Designing a minibinder against a UspA domain protein

The target is a UspA domain-containing protein from Actinomycetes.

Target sequence: MSVVVAHQASSIGHVALQEAAKEANLRQTTMAVIHVAEGVDLDVIEAHKAGLSDEIAKVLAEVDQDSVEWTLQVTTGDDVAEAIFDAFADTDVELLVIGARRRSPVGKLILGSVTQTIILNADVPVLVVKD

Starting minibinder: SAARREAEADARDLLEQILAEEPPKLSEPKNPARLIDRDGNTIIELYLLEGMTKEELSRYGEDYIARLAAQ

Backbone model:
Amino acid sequence: MSVVVAHQASSIGHVALQEAAKEANLRQTTMAVIHVAEGVDLDVIEAHKAGLSDEIAKVLAEVDQDSVEWTLQVTTGDDVAEAIFDAFADTDVELLVIGARRRSPVGKLILGSVTQTIILNADVPVLVVKD
Amino acid sequence: SAARREAEADARDLLEQILAEEPPKLSEPKNPARLIDRDGNTIIELYLLEGMTKEELSRYGEDYIARLAAQ
């Protein structure tokens, strides 16, 4: 079983990674990081995968979760929520983690259509992280 | 307090946004959806049950927020 996190290249995405890693540690399991690249060729994304891995490693070290085993999968799709569900369809998942952002530090919490779809359609518990 | 008002507003934002759209393939709703802050504190937890209507989800969420406000 694993904890899955939908990675976002943003400050809330980093917080979501950290919370997912903490959950994986508490559950004594691994973390699977899924990054959906919108509007780009998968070949280009694979070329940059090492940079994403370095970012993740740094983000986990900031909260002393660098001992958590994790994987990174980079994928694409017209429907981001579907791409996320497809990415772990063959994985035994116990928790899905995703961030919710704000337009500004005092602004309204913004889920977006991807997070809304995940909450309503996931067949596993969903953890939404706000900043 | 200011922290409680922020938590209530964020809980309401989440509830309103999941109720605003009909997901194209809502099938078997289940399992909790939980909003947490950066410190891991639970803001709202929704148990999405099989067969739950939008009206039931809205009432569940409003009841949750009301209990949060009473603390």
């Amino acid at each position: 079983m694993s904890v899955v996190v939908a990675h976002q290249a943003s400050s809330i995405g980093h917080v979501a990674l950290q919370e997912a890693a903490k959950e994986a540690n508490l559950r004594q399991t691994t973390m699977a990081v899924i990054h959906v690249a919108e509007g780009v060729d998968l070949d280009v994304i694979e070329a940059h995968k090492a940079g994403l891995s370095d970012e993740i490693a740094k983000v986990l070290a900031e909260v002393d979760q660098d001992s958590v085993e994790w994987t990174l999968q980079v994928t694409t799709g017209d429907d981001v929520a579907e791409a996320i569900f497809d990415a772990f369809a063959d994985t035994d998942v116990e928790l899905l983690v995703i961030g919710a952002r704000r337009r500004s530090p005092v602004g309204k919490l913004i889920l977006g259509s991807v997070t809304q779809t995940i909450i309503l359609n996931a067949d596993v518990p969903v953890l939404v992280v706000k900043d | 307090s200011a922290a409680r008002r922020e938590a209530e507003a964020d809980a309401r934002d989440l509830l309103e946004q999941i109720l605003a759209e009909e997901p194209p393939k809502l099938s078997e709703p289940k399992n909790p959806a939980r909003l947490i802050d950066r410190d891991g504190n639970t803001i709202i937890e929704l148990y999405l049950l099989e067969g739950m209507t939008k009206e039931e989800l809205s009432r569940y969420g409003e009841d949750y927020i009301a209990r949060l406000a009473a603390q």

All structures and binding changes here were predicted by a computational model, not measured.

Introduced into the starting binder, D10->Y/R38->M was a predicted setback for binding. The binder's D10, on its first helix, had formed salt bridges with target R102 and K130, while its loop residue R38 paired with target D131. The design could not be placed reliably, so lost charge pairing is only a plausible explanation.

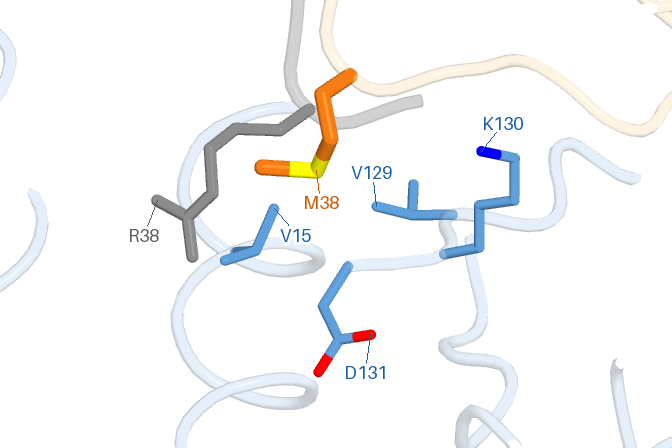
R38->M is shown with the old side chain in gray, the new one in orange and target V15, V129, K130 and D131 in blue. Throughout, dashed lines are the polar contacts of just the one model drawn; the discussion ignores those that don't recur across predictions.

Versus the running best, still the starting binder, D13->I/Q17->Y was predicted to bind more weakly. On the first helix, D13 had hydrogen-bonded to the backbone of target L109, and Q17 to that of L109 and L111. No dependable structure emerged, but isoleucine's side chain cannot make such bonds, and tyrosine may have had the wrong reach.

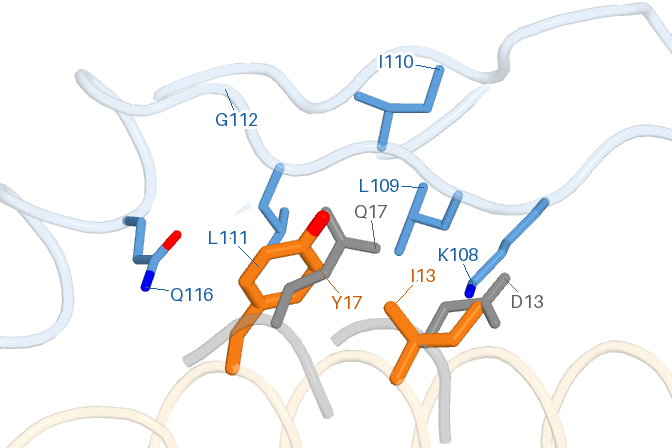
D13->I/Q17->Y is shown beside target K108 through G112 and Q116.

With D13->Q/N31->I present, the binder's hold on the target was expected to loosen. These substitutions altered the helix residue lying against target K108 and L109 and removed a loop amide that bonded to the backbone of target D123. Where the new side chains settled was uncertain, leaving the cause open.

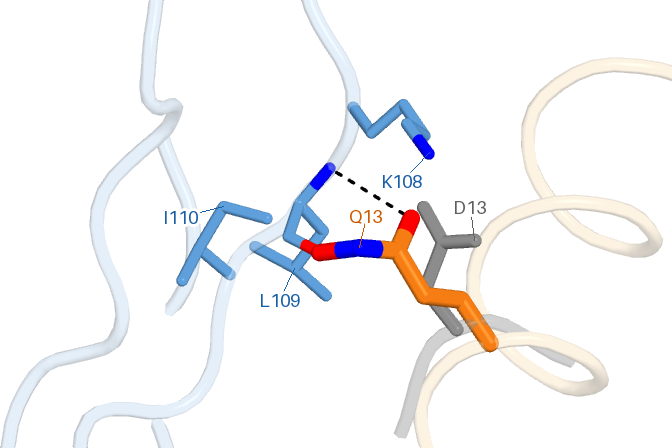
D13->Q is shown beside target K108, L109 and I110.

The short version for I36->M/R38->I: worse predicted binding. I36, on the binder's first strand, had paired its backbone with target V128 and K130 and rested against E19, L127 and V129. The model gave no trustworthy arrangement, though flexible methionine may suit a strand less well.

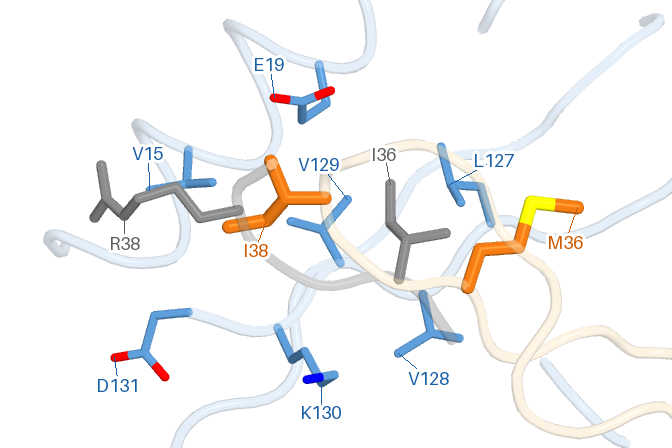
I36->M/R38->I is shown with target V15, E19 and L127 through D131.

Introducing Q17->N/K30->R was a setback for modelled binding. Asparagine is shorter than glutamine and may have struggled to reach the target backbone at L109 and L111. The binder's loop residue K30 had only grazed target D123. Without a reliable complex, neither substitution could be blamed.

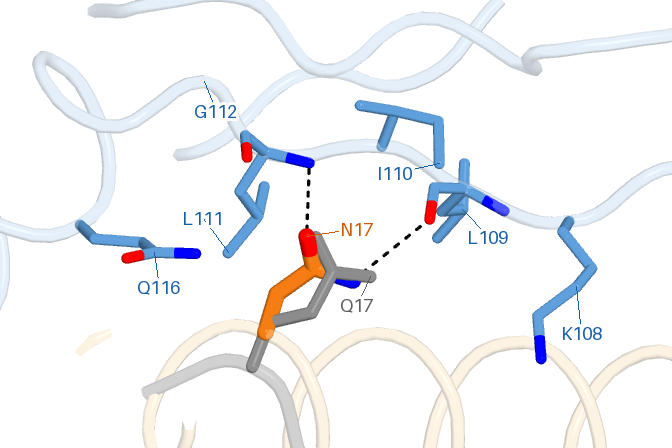
Q17->N is shown near target L109, L111 and Q116.

Against the running best, the P32->D/L35->F design was computed to be the weaker binder. The binder's loop residue P32 had leaned on target P125 and shared a backbone hydrogen bond with V126, while its strand residue L35 sat against target L109 and V128. Aspartate may have loosened the loop, or phenylalanine crowded its site, but no credible structure was available to check.

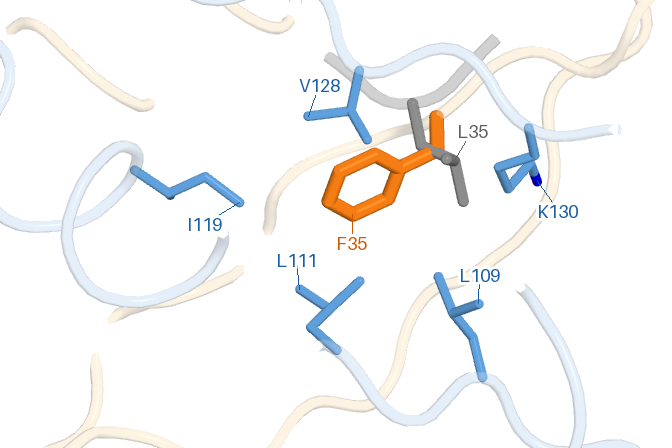
L35->F is shown among target L109, L111, I119, V128 and K130.

With Q17->N/R38->M in place, the binder's grip was predicted to slacken. This design shortened the amide that reached the backbone of target L109 and L111 and removed the charge facing target D131. Either could have mattered, but the binding geometry was too uncertain to tell.

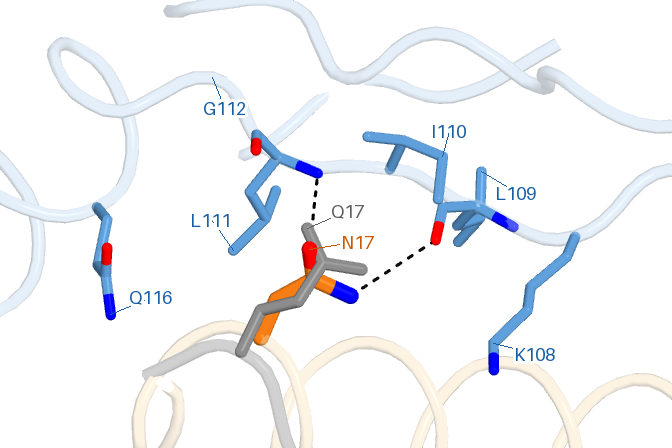
Q17->N is shown with target K108 through G112 and Q116.

In brief, K30->R/N31->A gave far better predicted binding and became the running best. Where K30 had only brushed target D123, R30 hydrogen-bonded to the backbone of target L120. A31 gave up asparagine's bond to the backbone of target D123 but stayed against V124 and P125. Arginine may have anchored the loop while alanine let it settle. K30->R had also appeared in a losing design with Q17->N, so arginine was no guarantee of success.

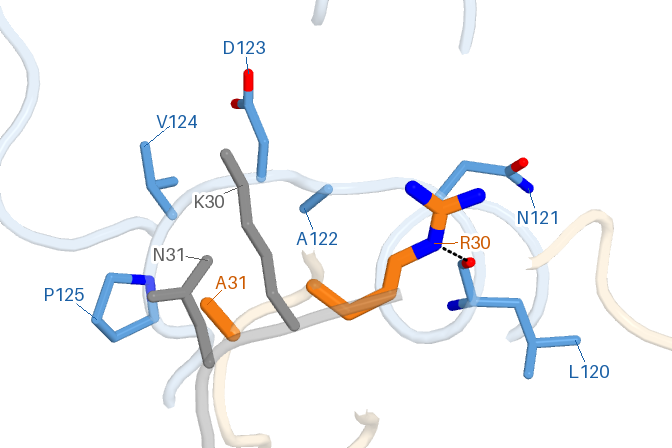
K30->R/N31->A is shown along target L120 through P125.

Added to that binder, E22->A/L48->F was a large improvement in modelled binding, and both loop substitutions were carried forward. E22 had made no lasting contact, whereas A22 lightly touched target L120. F48 lay on target I119, as leucine had, but offered a broader nonpolar face. Elsewhere, binder R30 settled against target L120 and N121, and binder Q17 gained a backbone hydrogen bond to target Q116. The pair may have given this hydrophobic patch a better partner, though the direct contacts changed little for so large a gain.

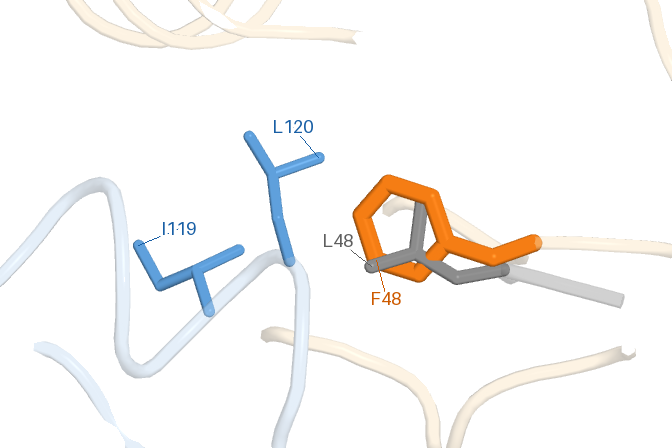
L48->F is shown beside target I119 and L120.

Compared with the new running best, D13->W/E21->L was predicted to be a far weaker binder. On the first helix, L21 simply took over glutamate's contact with target Q116. W13 lay against target L109 and L111 but lost aspartate's hydrogen bond to the L109 backbone. Binder Q17 also lost its bonds to that loop, and binder E16 its salt bridge with target K108. Added hydrophobic bulk apparently could not replace this polar network.

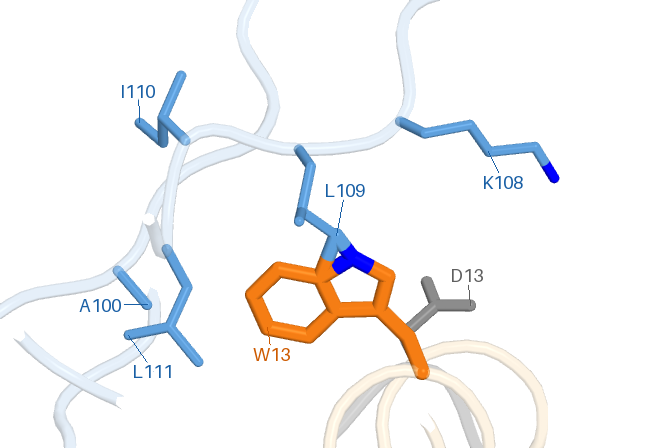
D13->W is shown with target A100 and K108 through L111.

Once R34->M/R38->N/F48->R was present, the binder's hold was expected to loosen sharply. Strand residue R34 had paired its backbone with target V126 and V128 and rested on L127, but M34 only skimmed P125 and V126. N38 exchanged contact with target D131 for a bond to the K130 backbone. R48 left target I119 and bonded to the backbone of L120 and A122, while binder R30 lost its hold on L120. The new bonds seemed a poor trade for strand pairing and nonpolar contact.

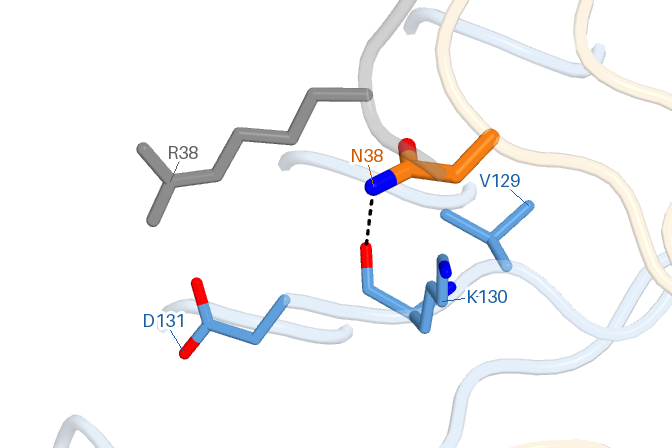
R38->N is shown near target V129, K130 and D131.

The short version for L14->F/E21->R/Y60->Q: better predicted binding, and a new running best. On the first helix, L14 had touched only target L111, whereas F14 also reached I119 and V128. E21 had rested on target Q116, but R21 hydrogen-bonded to it and stretched along S113, T117 and L120. Position 60, on the second helix, made no consistent contact before or after. Fuller coverage by the larger side chains probably outweighed the loss of the salt bridge from binder E16 to target K108, though their shares could not be separated.

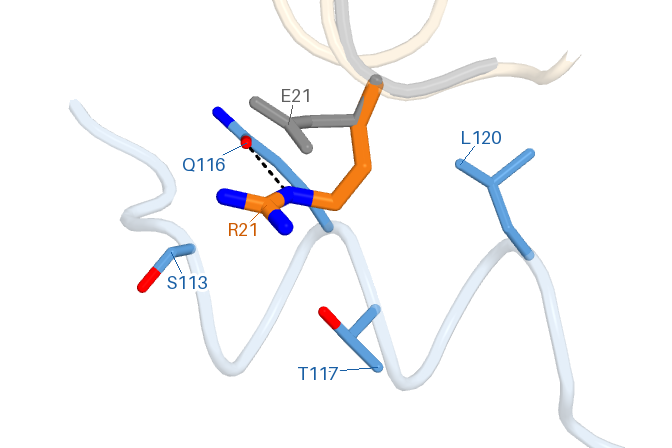
E21->R is shown along target S113, Q116, T117 and L120.

Introduced into this binder, D13->A/F14->K/D37->N was a major setback for computed binding. A13 lost aspartate's contacts with target K108 and L109. K14 bonded to the backbone of target L109 and stayed near L111, but no longer reached I119 or V128. In the loop, N37 barely met target K130, where D37 had rested. Binder E6 also lost its salt bridges, and binder D10 its bridge to target R102. Placing a charge in a hydrophobic site was plausibly part of the cost.

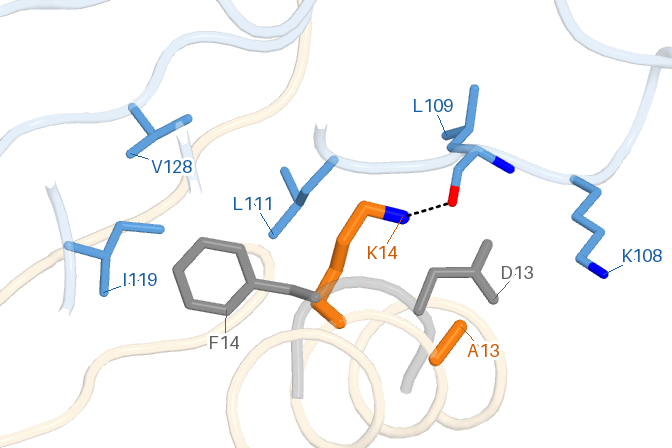
D13->A/F14->K is shown with target K108, L109, L111, I119 and V128.

Versus the running best, D10->N/Q17->F/R21->E was modelled as the weaker binder. Neutral N10 still touched target K130 but lost the salt bridges to it and R102. F17 lay against target I110, L111 and Q116, giving up glutamine's bonds to the loop backbone. E21 kept only Q116 from arginine's broad footprint on the target. Each substitution removed a polar interaction, so any of them could have contributed.

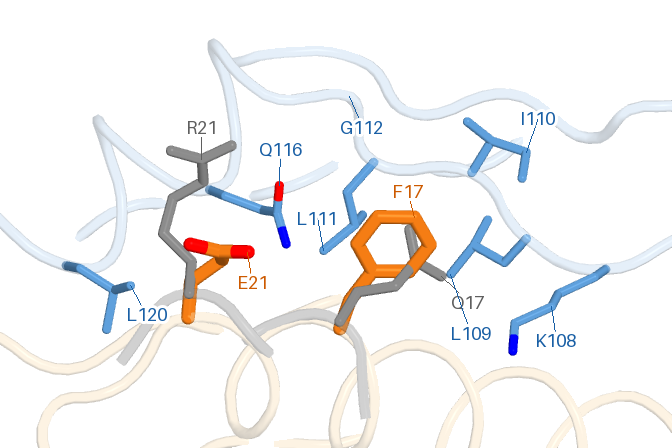
Q17->F/R21->E is shown with target K108 through G112, Q116 and L120.

With A31->I/I36->P present, the predicted hold on the target became much looser. I31 stayed against target D123, V124 and P125 but lost the backbone hydrogen bond that A31 had by then formed with A122. P36 retained only the contact with target L127, and the backbone pairing with V128 and K130 disappeared. Proline has no backbone amide hydrogen to donate, which makes broken strand pairing a likely contributor.

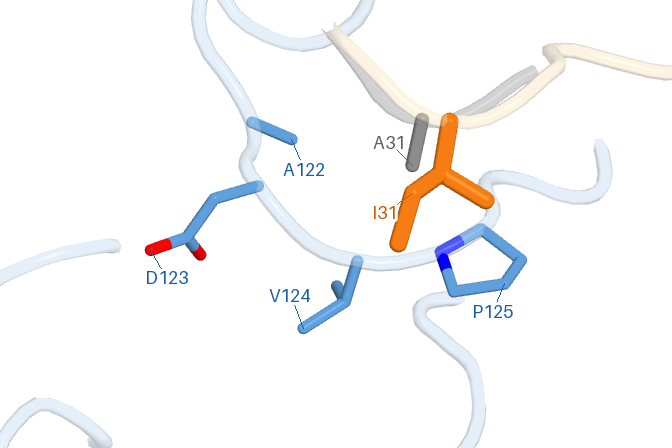
A31->I is shown beside target A122 through P125.

In short, A33->G/L35->V/I36->N meant worse expected binding. Along the binder's first strand, G33 barely reached target I119, on which alanine had rested, and V35 kept target V128 but lost L109. N36 preserved the backbone pairing and the contact with target L127, yet lost E19 and V129. This suggests that the strand needed its nonpolar side chains as well as its backbone bonds.

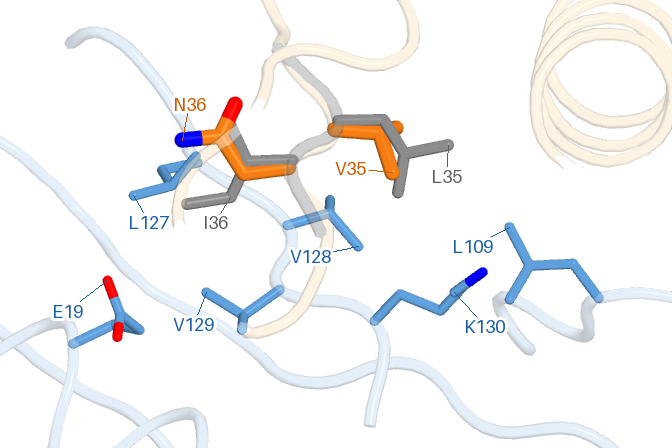
L35->V/I36->N is shown with target E19, L109 and L127 through K130.

Introducing E6->S/F14->V/A33->Y was a large predicted setback for binding. On the first helix, S6 lost glutamate's salt bridges with target R102 and K130, and V14 touched target L111 without reaching I119 or V128. Y33 kept target I119 and added V126, but the nearby binder residues R30 and A31 lost their salt bridge to target D123 and backbone bond to A122, respectively. Lost charge pairing, a less well filled hydrophobic site and a displaced loop may all have played a part.

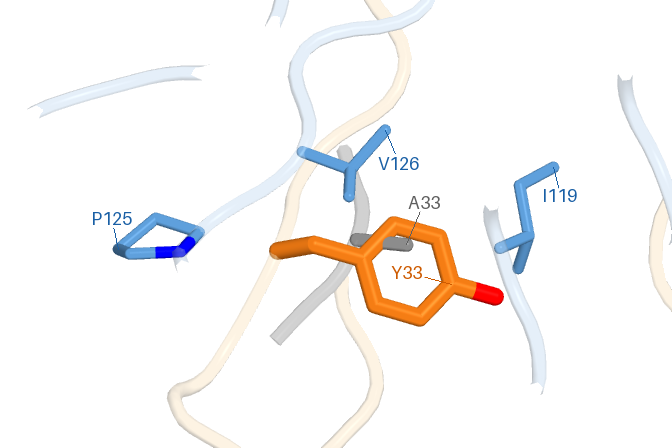
A33->Y is shown near target I119, P125 and V126.

Against the running best, I36->V/R38->A was predicted to bind about equally well, and it was not carried forward. V36, branched and nonpolar like isoleucine, lost target E19 but kept L127, V129 and the backbone pairing. A38 gave up the salt bridge with target D131 and made only glancing contacts, suggesting that this bridge was dispensable here.

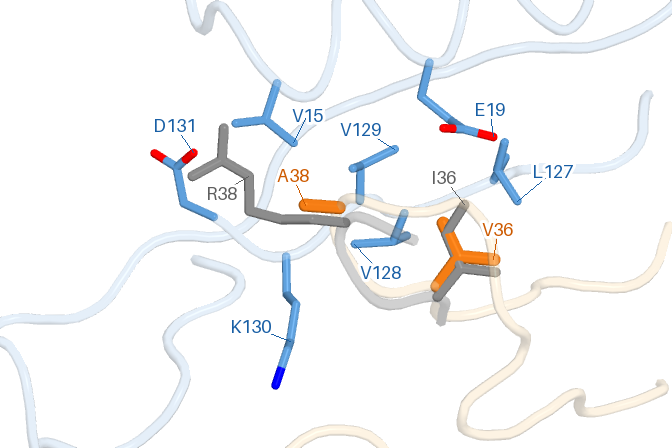
I36->V/R38->A is shown with target V15, E19 and L127 through D131.

The best design overall carried L14->F/E21->R/E22->A/K30->R/N31->A/L48->F/Y60->Q. It was predicted to bind far better than the starting binder, with a confidently modelled interface.

Final minibinder: SAARREAEADARDFLEQILARAPPKLSEPRAPARLIDRDGNTIIELYFLEGMTKEELSRQGEDYIARLAAQ

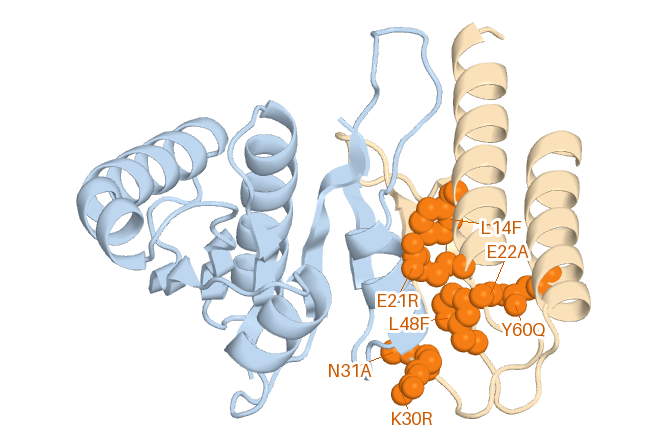
The whole final complex is shown with the target in pale blue, the binder in pale orange and the side chains that differ from the start as orange spheres.

The predictions favor a binder whose backbone at positions 32, 34 and 36 pairs with the target strand from V126 to K130. Nonpolar side chains support that pairing: alanine at 33, leucine at 35, and isoleucine or valine at 36. They also favor covering the target's hydrophobic L111, I119, L120 and V128, as the best design did with phenylalanines at 14 and 48. Around that patch, it placed long, hydrogen-bonding arginines at 21 and 30, each followed by a small alanine.

On the polar side, the predictions favor acidic residues at binder positions 6 and 10, facing target R102 and K130, and aspartate at 13 and glutamine at 17 to bond with the target's loop backbone. Binder position 38 appears more forgiving. Because substitutions always came in groups, the cautions are inferences: avoid proline in the paired strand, positive charges at 14 or 48, bulky hydrophobic replacements at 13, 17 or 31, and trimming the side chains at 33 and 35.